Tuning a nanobody against a Cardiobacterium antiterminator Q protein

A lone tryptophan sits in the site our nanobody covers on its target, an antiterminator Q family protein from Cardiobacterium. Around it, helices and loops offer a mix of aromatic, aliphatic and charged side chains. All structures and binding effects here are computed, not measured, and may be mistaken.

The target sequence is: MSDYLDIENLLLRYGRWVRSGDGRVGYPRCAAFAAAIPAVIPDDAVADMADSEGERVGRAMQALKSVNGEAHKALVVRFVYGVTDDTTAGRQFGMGSRGKVWRLRQQGYHWLSGYFCAAEIS

The starting nanobody is: EVQLQASGGGLVQAGGSLRLSCAASGSTSDFFGTAWYRQSPGKERELVAKSFGRSPEYADSVKGRFTISNDAAKNTVDLQMNSLKPEDTAVYYCNALYLEYVGGRLVRQDVWGQGTQVTVSS

Computed backbone of the complex, before any changes:
């Protein structure tokens, strides 16, 4: 229960975990897309995440995607791609105004908190 | 896994128009980026158009004549080609960047459609 009260910190750790194992496949690669993803969050400022924890958070993220794809996108843009300016996120990733990006992120936080709270109870 | 199927190629006279379509087996709303490339015989594959988020970019040789777009109703990524010239003759490939979950890890995937031949006669 307490391990997931700080959803933002959890998602920062998850984003680091995702970036540490980023698999690229296919040819030719879309180098322009990779270059457009800012390296905004330094990995040394974020605690590591064990693979078992990353897999659990990933399942929660995948479940969020299936029920609220916009909220899922808002979290990925912020925590995996490190775009923390909501105006930039909304414009470059087609999520609308900065206010909408913020609301989508809050929906994601709320949903994930409930998901993890339910999982700990059972 | 998302699969792409390009179509719409063919023979057209100079000054004509074609619309290429790239059908996706998954939702195109999940793509982070889409692109069209072309390859003429004896040349390297070159980027023609890309859309990352909502900011399309074009090669100088096609700017003002080609338009990349998403068609949510048809679940396609399209390339509208106008004022075609013989030098536009090539095999055209569509490409998409999307994220999928593999073992809980969000993994970046580059996927390619089969090429479609465009031939512009003088």
């Amino acid at each position: 229960m307490s391990d997931y009260l700080d959803i933002e910190n959890l998602l920062l750790r998850y984003g680091r975990w995702v970036r540490s194992g980023d698999g690229r496949v296919g040819y030719p690669r879309c180098a322009a897309f990779a270059a457009a993803i800012p390296a905004v969050i330094p990995d040394d400022a974020v605690a590591d995440m064990a693979d078992s924890e990353g897999e659990r958070v990933g399942r929660a993220m995948q479940a969020l995607k299936s029920v609220n794809g916009e909220a899922h996108k808002a979290l990925v843009v912020r925590f995996v791609y490190g775009v923390t300016d909501d105006t930039t996120a909304g414009r470059q990733f087609g999520m609308g105004s900065r206010g909408k990006v913020w609301r989508l992120r809050q929906q994601g936080y709320h949903w994930l908190s409930g998901y993890f709270c339910a999982a700990e109870i059972s | 896994e998302v699969q792409l199927q390009a179509s719409g190629g063919g023979l057209v006279q100079a000054g004509g128009s074609l619309r290429l379509s790239c059908a996706a087996s998954g939702s195109t709303s999940d793509f982070f980026g889409t692109a069209w490339y072309r390859q003429s015989p004896g040349k390297e594959r070159e980027l023609v158009a890309k859309s990352f988020g909502r900011s399309p970019e074009y090669a100088d040789s096609v700017k003002g004549r080609f338009t990349i777009s998403n068609d949510a109703a048809k679940n396609t990524v399209d390339l509208q080609m106008n004022s075609l010239k013989p030098e536009d003759t090539a095999v055209y490939y569509c490409n998409a960047l999307y994220l999928e979950y593999v073992g809980g890890r969000l993994v970046r995937q580059d996927v390619w459609g089969q090429g479609t031949q465009v031939t512009v006669s003088s």

Numbering runs sequentially along each chain, not by an antibody scheme, and every mutation is in the binder. At the start, the binder's CDR3 loop lays Arg105 against target Trp17 and Tyr101 against target Met61, Gln62 and His72. CDR1 and CDR2 bring Phe32 and Phe52 to the target's aromatic patch of Phe33, Tyr81 and Phe93.

We begin with phenylalanine 32 to tyrosine, phenylalanine 52 to histidine, tyrosine 101 to valine and leucine 106 to valine. Predicted binding is much weaker. Both rings at the aromatic patch become more polar, while two packing side chains in CDR3 shrink. No reliable pose emerges, and we cannot separate these effects.

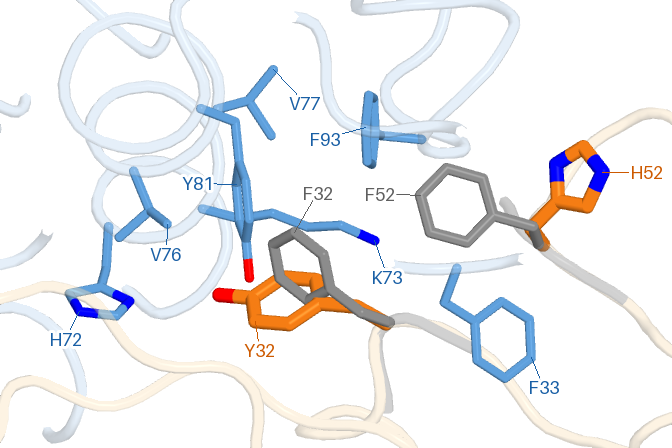
Phenylalanine 32 to tyrosine and phenylalanine 52 to histidine are overlaid on the earlier pose, with old side chains gray, new ones orange and target residues, including Phe33, Tyr81 and Phe93, blue. These views use one predicted model apiece and draw its polar contacts as dashes; the text goes by what most predictions agree on, which may be fewer bonds.

Phenylalanine 32 to isoleucine, serine 51 to aspartate, leucine 99 to phenylalanine and arginine 105 to tyrosine are together predicted to weaken binding. Arg105 normally forms a salt bridge with target Asp51, which tyrosine cannot do. That may contribute, though the variant's placement is uncertain.

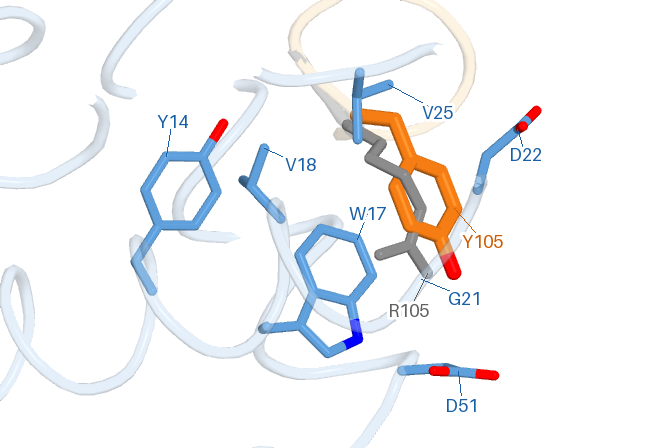
Arginine 105 to tyrosine is shown near target Trp17, Gly21 and Asp51.

Next come glycine 33 to leucine and phenylalanine 52 to isoleucine, and predicted binding is improved. In CDR1, leucine packs against target Phe33, which glycine only grazed. In CDR2, Ile52 gives up the ring's packing but makes a backbone hydrogen bond to target Gln92. Either gain could be responsible, and we carry both mutations forward.

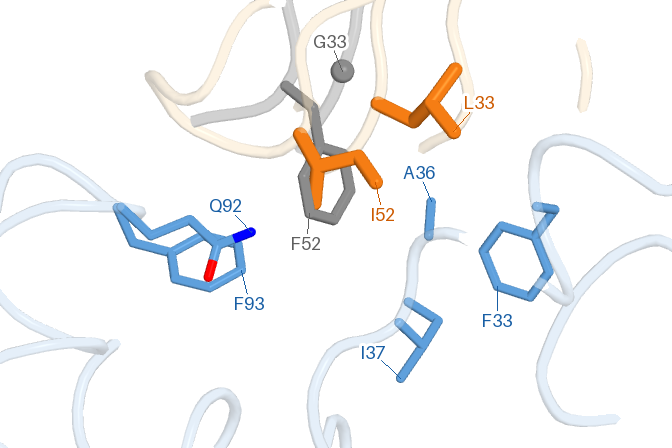
Glycine 33 to leucine and phenylalanine 52 to isoleucine appear with target Phe33, Gln92 and Phe93.

With serine 29 to asparagine and tyrosine 101 to threonine, predicted binding is far weaker than in the best design so far. Ser29 only brushes target Lys73, whereas Tyr101 both packs and hydrogen-bonds to target His72. Threonine is probably too short for that job, although there is no dependable structure to check.

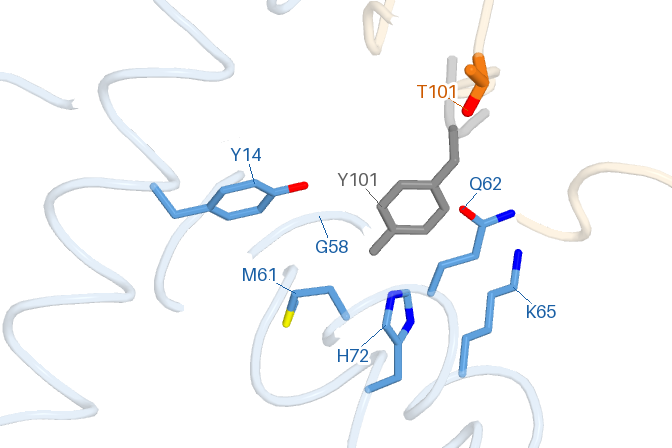
Tyrosine 101 to threonine is overlaid on the earlier pose near target Met61, Gln62 and His72.

Pairing aspartate 30 to tyrosine with glycine 53 to arginine is predicted to be very harmful. The first removes the charge that pairs with target Lys65. The second may crowd target Gln92 and Phe93, but the modelled complex is too uncertain to confirm it.

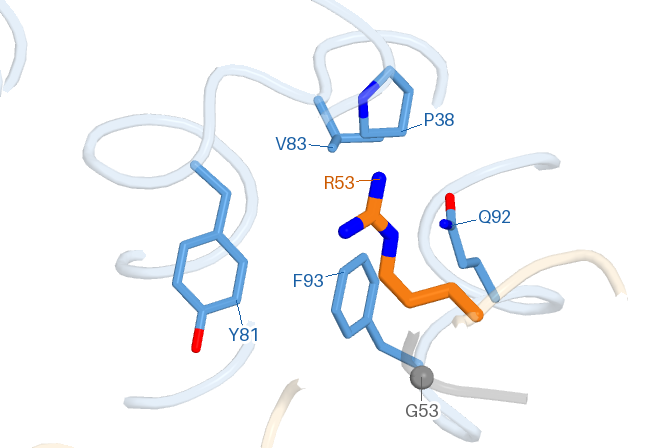
Glycine 53 to arginine is overlaid on the earlier pose beside target Gln92 and Phe93.

Now take serine 29 to valine and tyrosine 101 to phenylalanine. Predicted binding is greatly reduced, with no convincing pose. Phenylalanine keeps the ring but lacks the hydroxyl, suggesting that the hydrogen bond to target His72 matters, though the valine may share the blame.

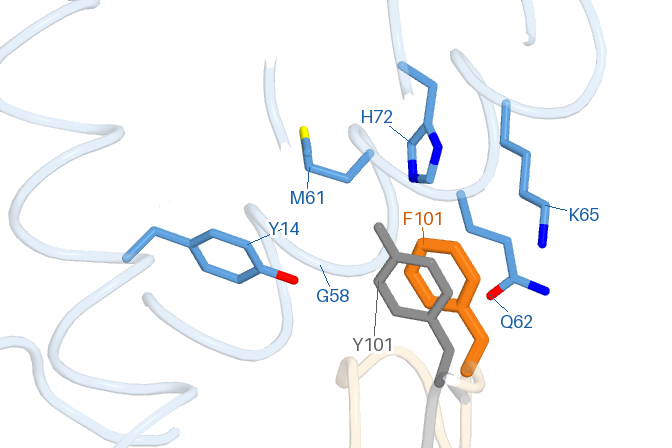
Tyrosine 101 to phenylalanine is shown with target Met61, Gln62 and His72.

Serine 55 to aspartate with tyrosine 101 to leucine is predicted to weaken binding sharply. Ser55 has only a glancing contact with target Gln92, so suspicion again falls on position 101, where leucine offers neither ring nor hydroxyl. The new contacts cannot be assigned.

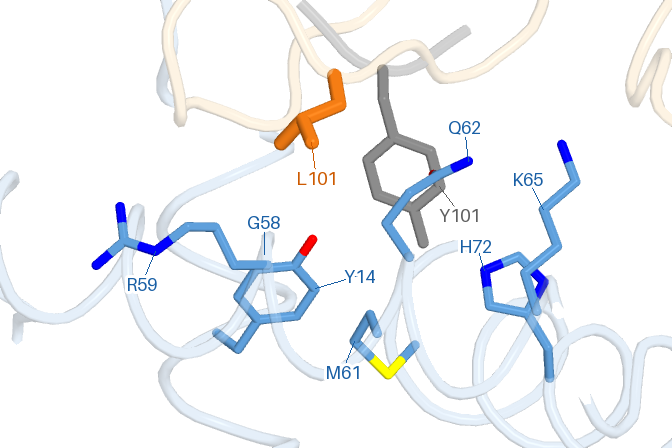
Tyrosine 101 to leucine appears among target Met61, Gln62 and His72.

Serine 29 to glycine and valine 107 to threonine are predicted to strengthen binding. Gly29 has no lasting contact, Thr107 in CDR3 just reaches target Asp22 and Val25, and binder Asp30 loses its salt bridge. The contacts do not explain the gain, but both mutations stay.

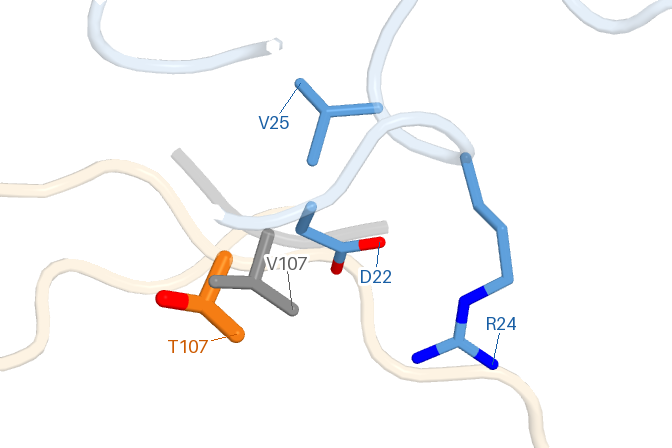
Valine 107 to threonine is shown near target Asp22, Arg24 and Val25.

For threonine 28 to isoleucine with glutamine 109 to tyrosine, predicted binding is reduced. Neither position, in CDR1 and CDR3 respectively, holds a steady contact with the target before or after, so the interface offers no explanation.

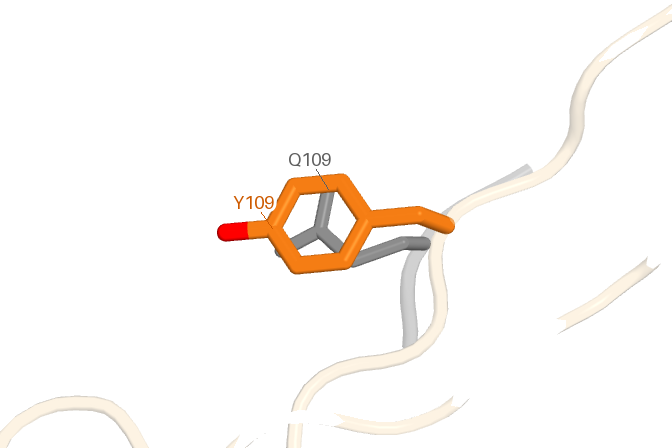
Glutamine 109 to tyrosine is shown with no target residue close enough to draw.

Combining phenylalanine 32 to isoleucine with isoleucine 52 to phenylalanine is predicted to be harmful. Both new side chains pack more widely, the restored ring reaching target Ile37, Pro38 and Val83 among others. But the pose shifts: binder Leu99 leaves target Tyr81, and binder Arg105 nears the like charge of target Arg24. The local gains may come at CDR3's expense.

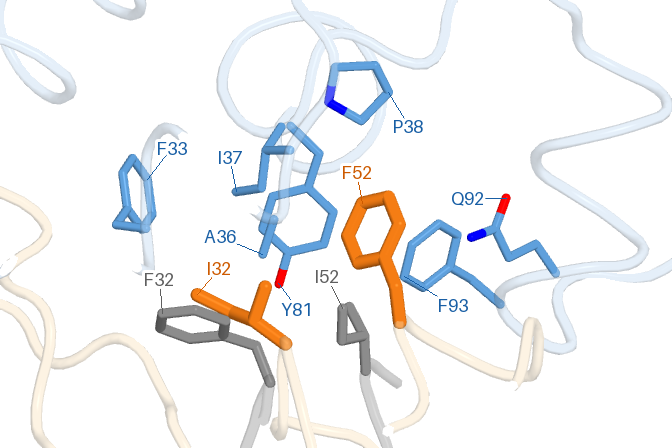
Phenylalanine 32 to isoleucine and isoleucine 52 to phenylalanine appear with target Phe33, Ile37, Tyr81 and Phe93.

Within CDR3, consider leucine 97 to tyrosine, glycine 103 to lysine, glycine 104 to tyrosine and arginine 105 to threonine. Predicted binding is much weaker, and the binder finds no clear position. Threonine cannot replace the arginine's salt bridge, and losing the glycines may distort the loop where Gly104's backbone bonds to target Tyr14.

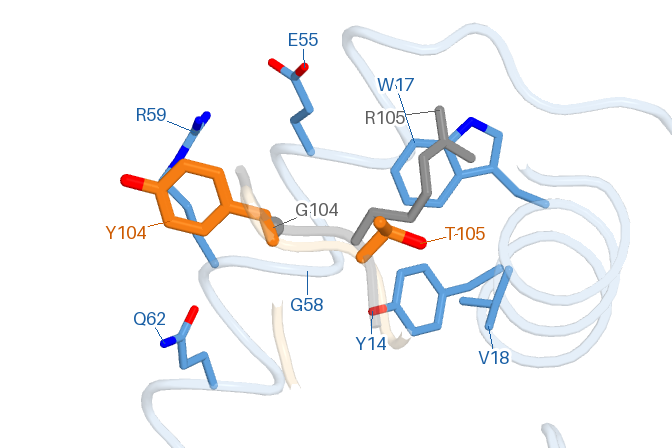
Glycine 104 to tyrosine and arginine 105 to threonine are shown near target Tyr14, Trp17 and Glu55.

Threonine 28 to isoleucine and glutamine 109 to tyrosine return, now with phenylalanine 32 to valine and leucine 99 to glutamate. Predicted binding is stronger. In a shifted pose, Glu99 still lies against target Tyr81 and adds hydrogen bonds to it and to target Tyr27, a natural role for a carboxylate among tyrosines. Val32 touches target Phe33 as well as Tyr81, Tyr109 packs and hydrogen-bonds with target Arg24, and binder Asp30 regains its salt bridge. Since the returning pair alone is predicted to be harmful, the gain seems to need Val32, Glu99 or both. We keep all four.

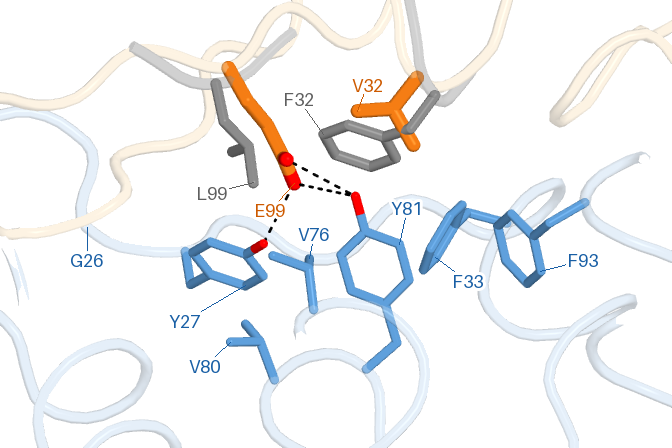
Leucine 99 to glutamate and phenylalanine 32 to valine appear with target Tyr27, Phe33 and Tyr81.

After glycine 103 to histidine and tyrosine 109 to phenylalanine, predicted binding is essentially unchanged. Histidine, like glycine, only skims target Trp17 and Glu55. Phe109 lets go of target Arg24, a loss perhaps offset by new backbone hydrogen bonds from CDR2 to target Gln92. Neither mutation is kept.

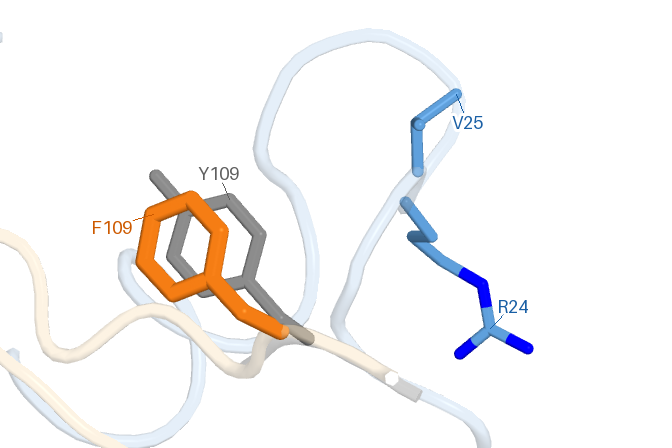
Tyrosine 109 to phenylalanine is shown beside target Arg24 and Val25.

Leucine 97 to serine plus arginine 105 to glutamine is predicted to be very harmful. Serine loses the leucine's packing against target Cys30 and Phe33. Glutamine still lies along target Trp17, but without the hydrogen bond to its backbone or the salt bridge to target Asp51. Losses at either position could account for the result.

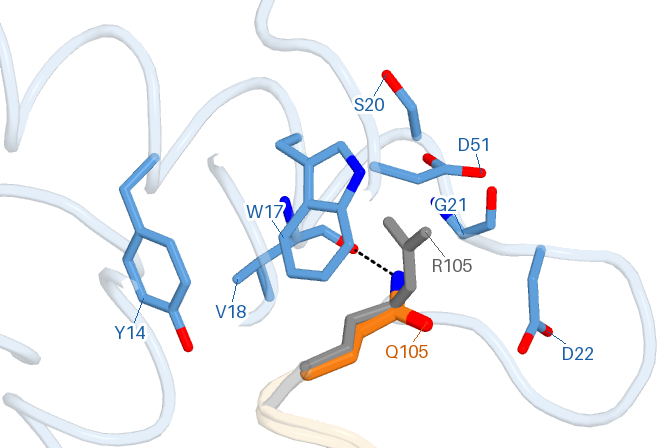
Arginine 105 to glutamine appears with target Trp17, Val18 and Asp51.

With glycine 53 to lysine and arginine 105 to histidine, predicted binding is sharply reduced. Histidine is short and mostly neutral, a poor partner for target Asp51, while lysine again puts a long side chain near target Gln92 and Phe93. Without a trustworthy pose, both explanations are tentative.

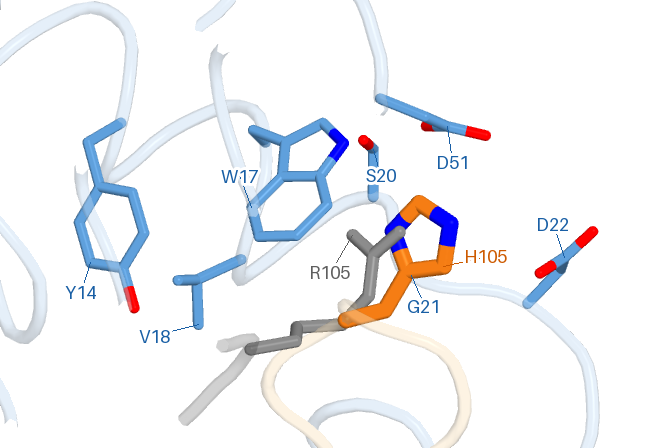
Arginine 105 to histidine is overlaid on the earlier pose near target Trp17 and Asp51.

Glycine 104 to lysine and leucine 106 to phenylalanine are predicted to weaken binding greatly. Lys104 loses the backbone hydrogen bond to target Tyr14 and sits near the positive target Arg59. Phe106 still meets target Val18 and Val76 but loses its own backbone bond to Tyr14. Binder Arg105 also drops its hydrogen bond to target Trp17, suggesting that this whole stretch fits less well.

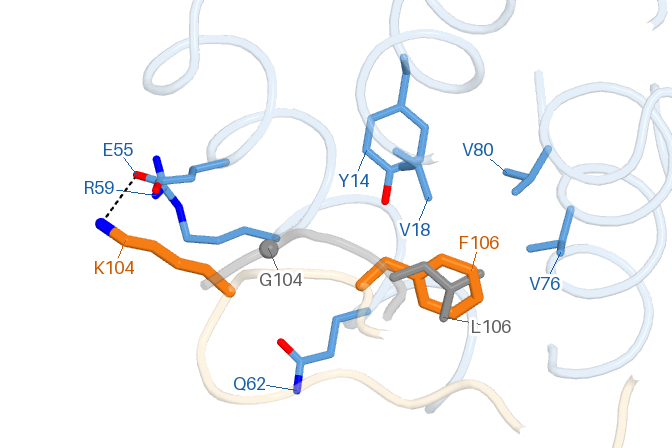
Glycine 104 to lysine and leucine 106 to phenylalanine are shown with target Tyr14, Val18, Arg59 and Val76.

Another variant combines glutamate 99 to leucine, valine 102 to proline, arginine 105 to glycine and arginine 108 to serine. Predicted binding is far weaker, and the pose is unresolved. The likely cause is the removal of so much from CDR3: Glu99's hydrogen bonds, Arg105's salt bridge and Arg108's packing against target Tyr27, Pro28 and Phe33.

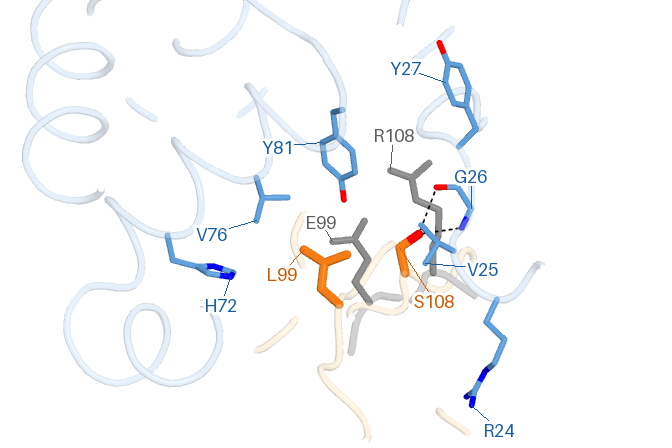
Arginine 108 to serine and glutamate 99 to leucine appear near target Gly26, Tyr27 and Tyr81.

For valine 32 to methionine with arginine 108 to tryptophan, predicted binding is weaker. Methionine adds contact with target Phe93, and tryptophan packs broadly and hydrogen-bonds to target Tyr81. Yet the backbone bonds from binder position 108 to target Gly26 and from binder Leu106 to target Tyr14 disappear, so the added bulk may displace more useful contacts.

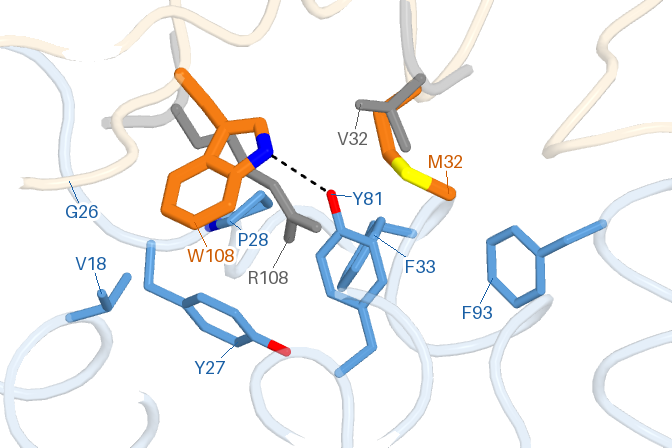
Arginine 108 to tryptophan and valine 32 to methionine are shown with target Gly26, Phe33, Tyr81 and Phe93.

The best design overall therefore carries Ile28, Gly29, Val32, Leu33, Ile52, Glu99, Thr107 and Tyr109. Its predicted binding is much stronger than at the start, with moderate confidence in the modelled interface.

Its sequence is: EVQLQASGGGLVQAGGSLRLSCAASGSIGDFVLTAWYRQSPGKERELVAKSIGRSPEYADSVKGRFTISNDAAKNTVDLQMNSLKPEDTAVYYCNALYEEYVGGRLTRYDVWGQGTQVTVSS

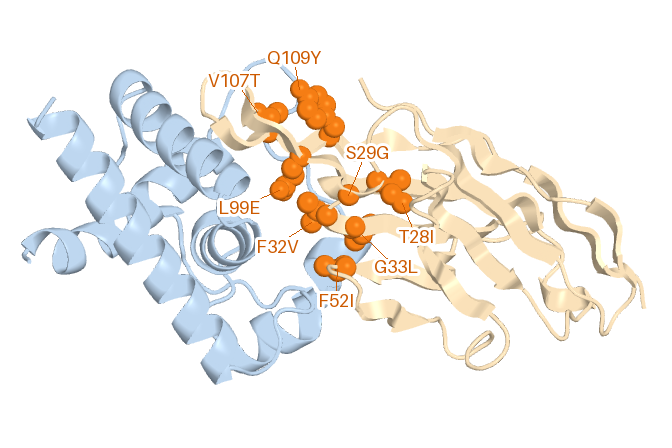
The whole final complex shows the target in pale blue and the binder in pale orange, with side chains that differ from the start as orange spheres.

So what does this target want? The predictions favor a CDR3 with tyrosine at 101 for target His72, arginine at 105 for target Trp17 and Asp51, and glutamate at 99 for target Tyr27 and Tyr81. They also favor keeping binder Gly104, Leu106 and Arg108, whose backbones bond to target Tyr14 or Gly26. Around target Phe33, they favor aliphatic side chains at binder positions 32, 33, 52 and 97.

They argue against replacing binder Tyr101 or Arg105, putting long or bulky side chains in place of the glycines at 53 and 104, and adding large rings at the cost of existing CDR3 contacts. Because every variant changes several residues, each of these preferences is an inference from combinations.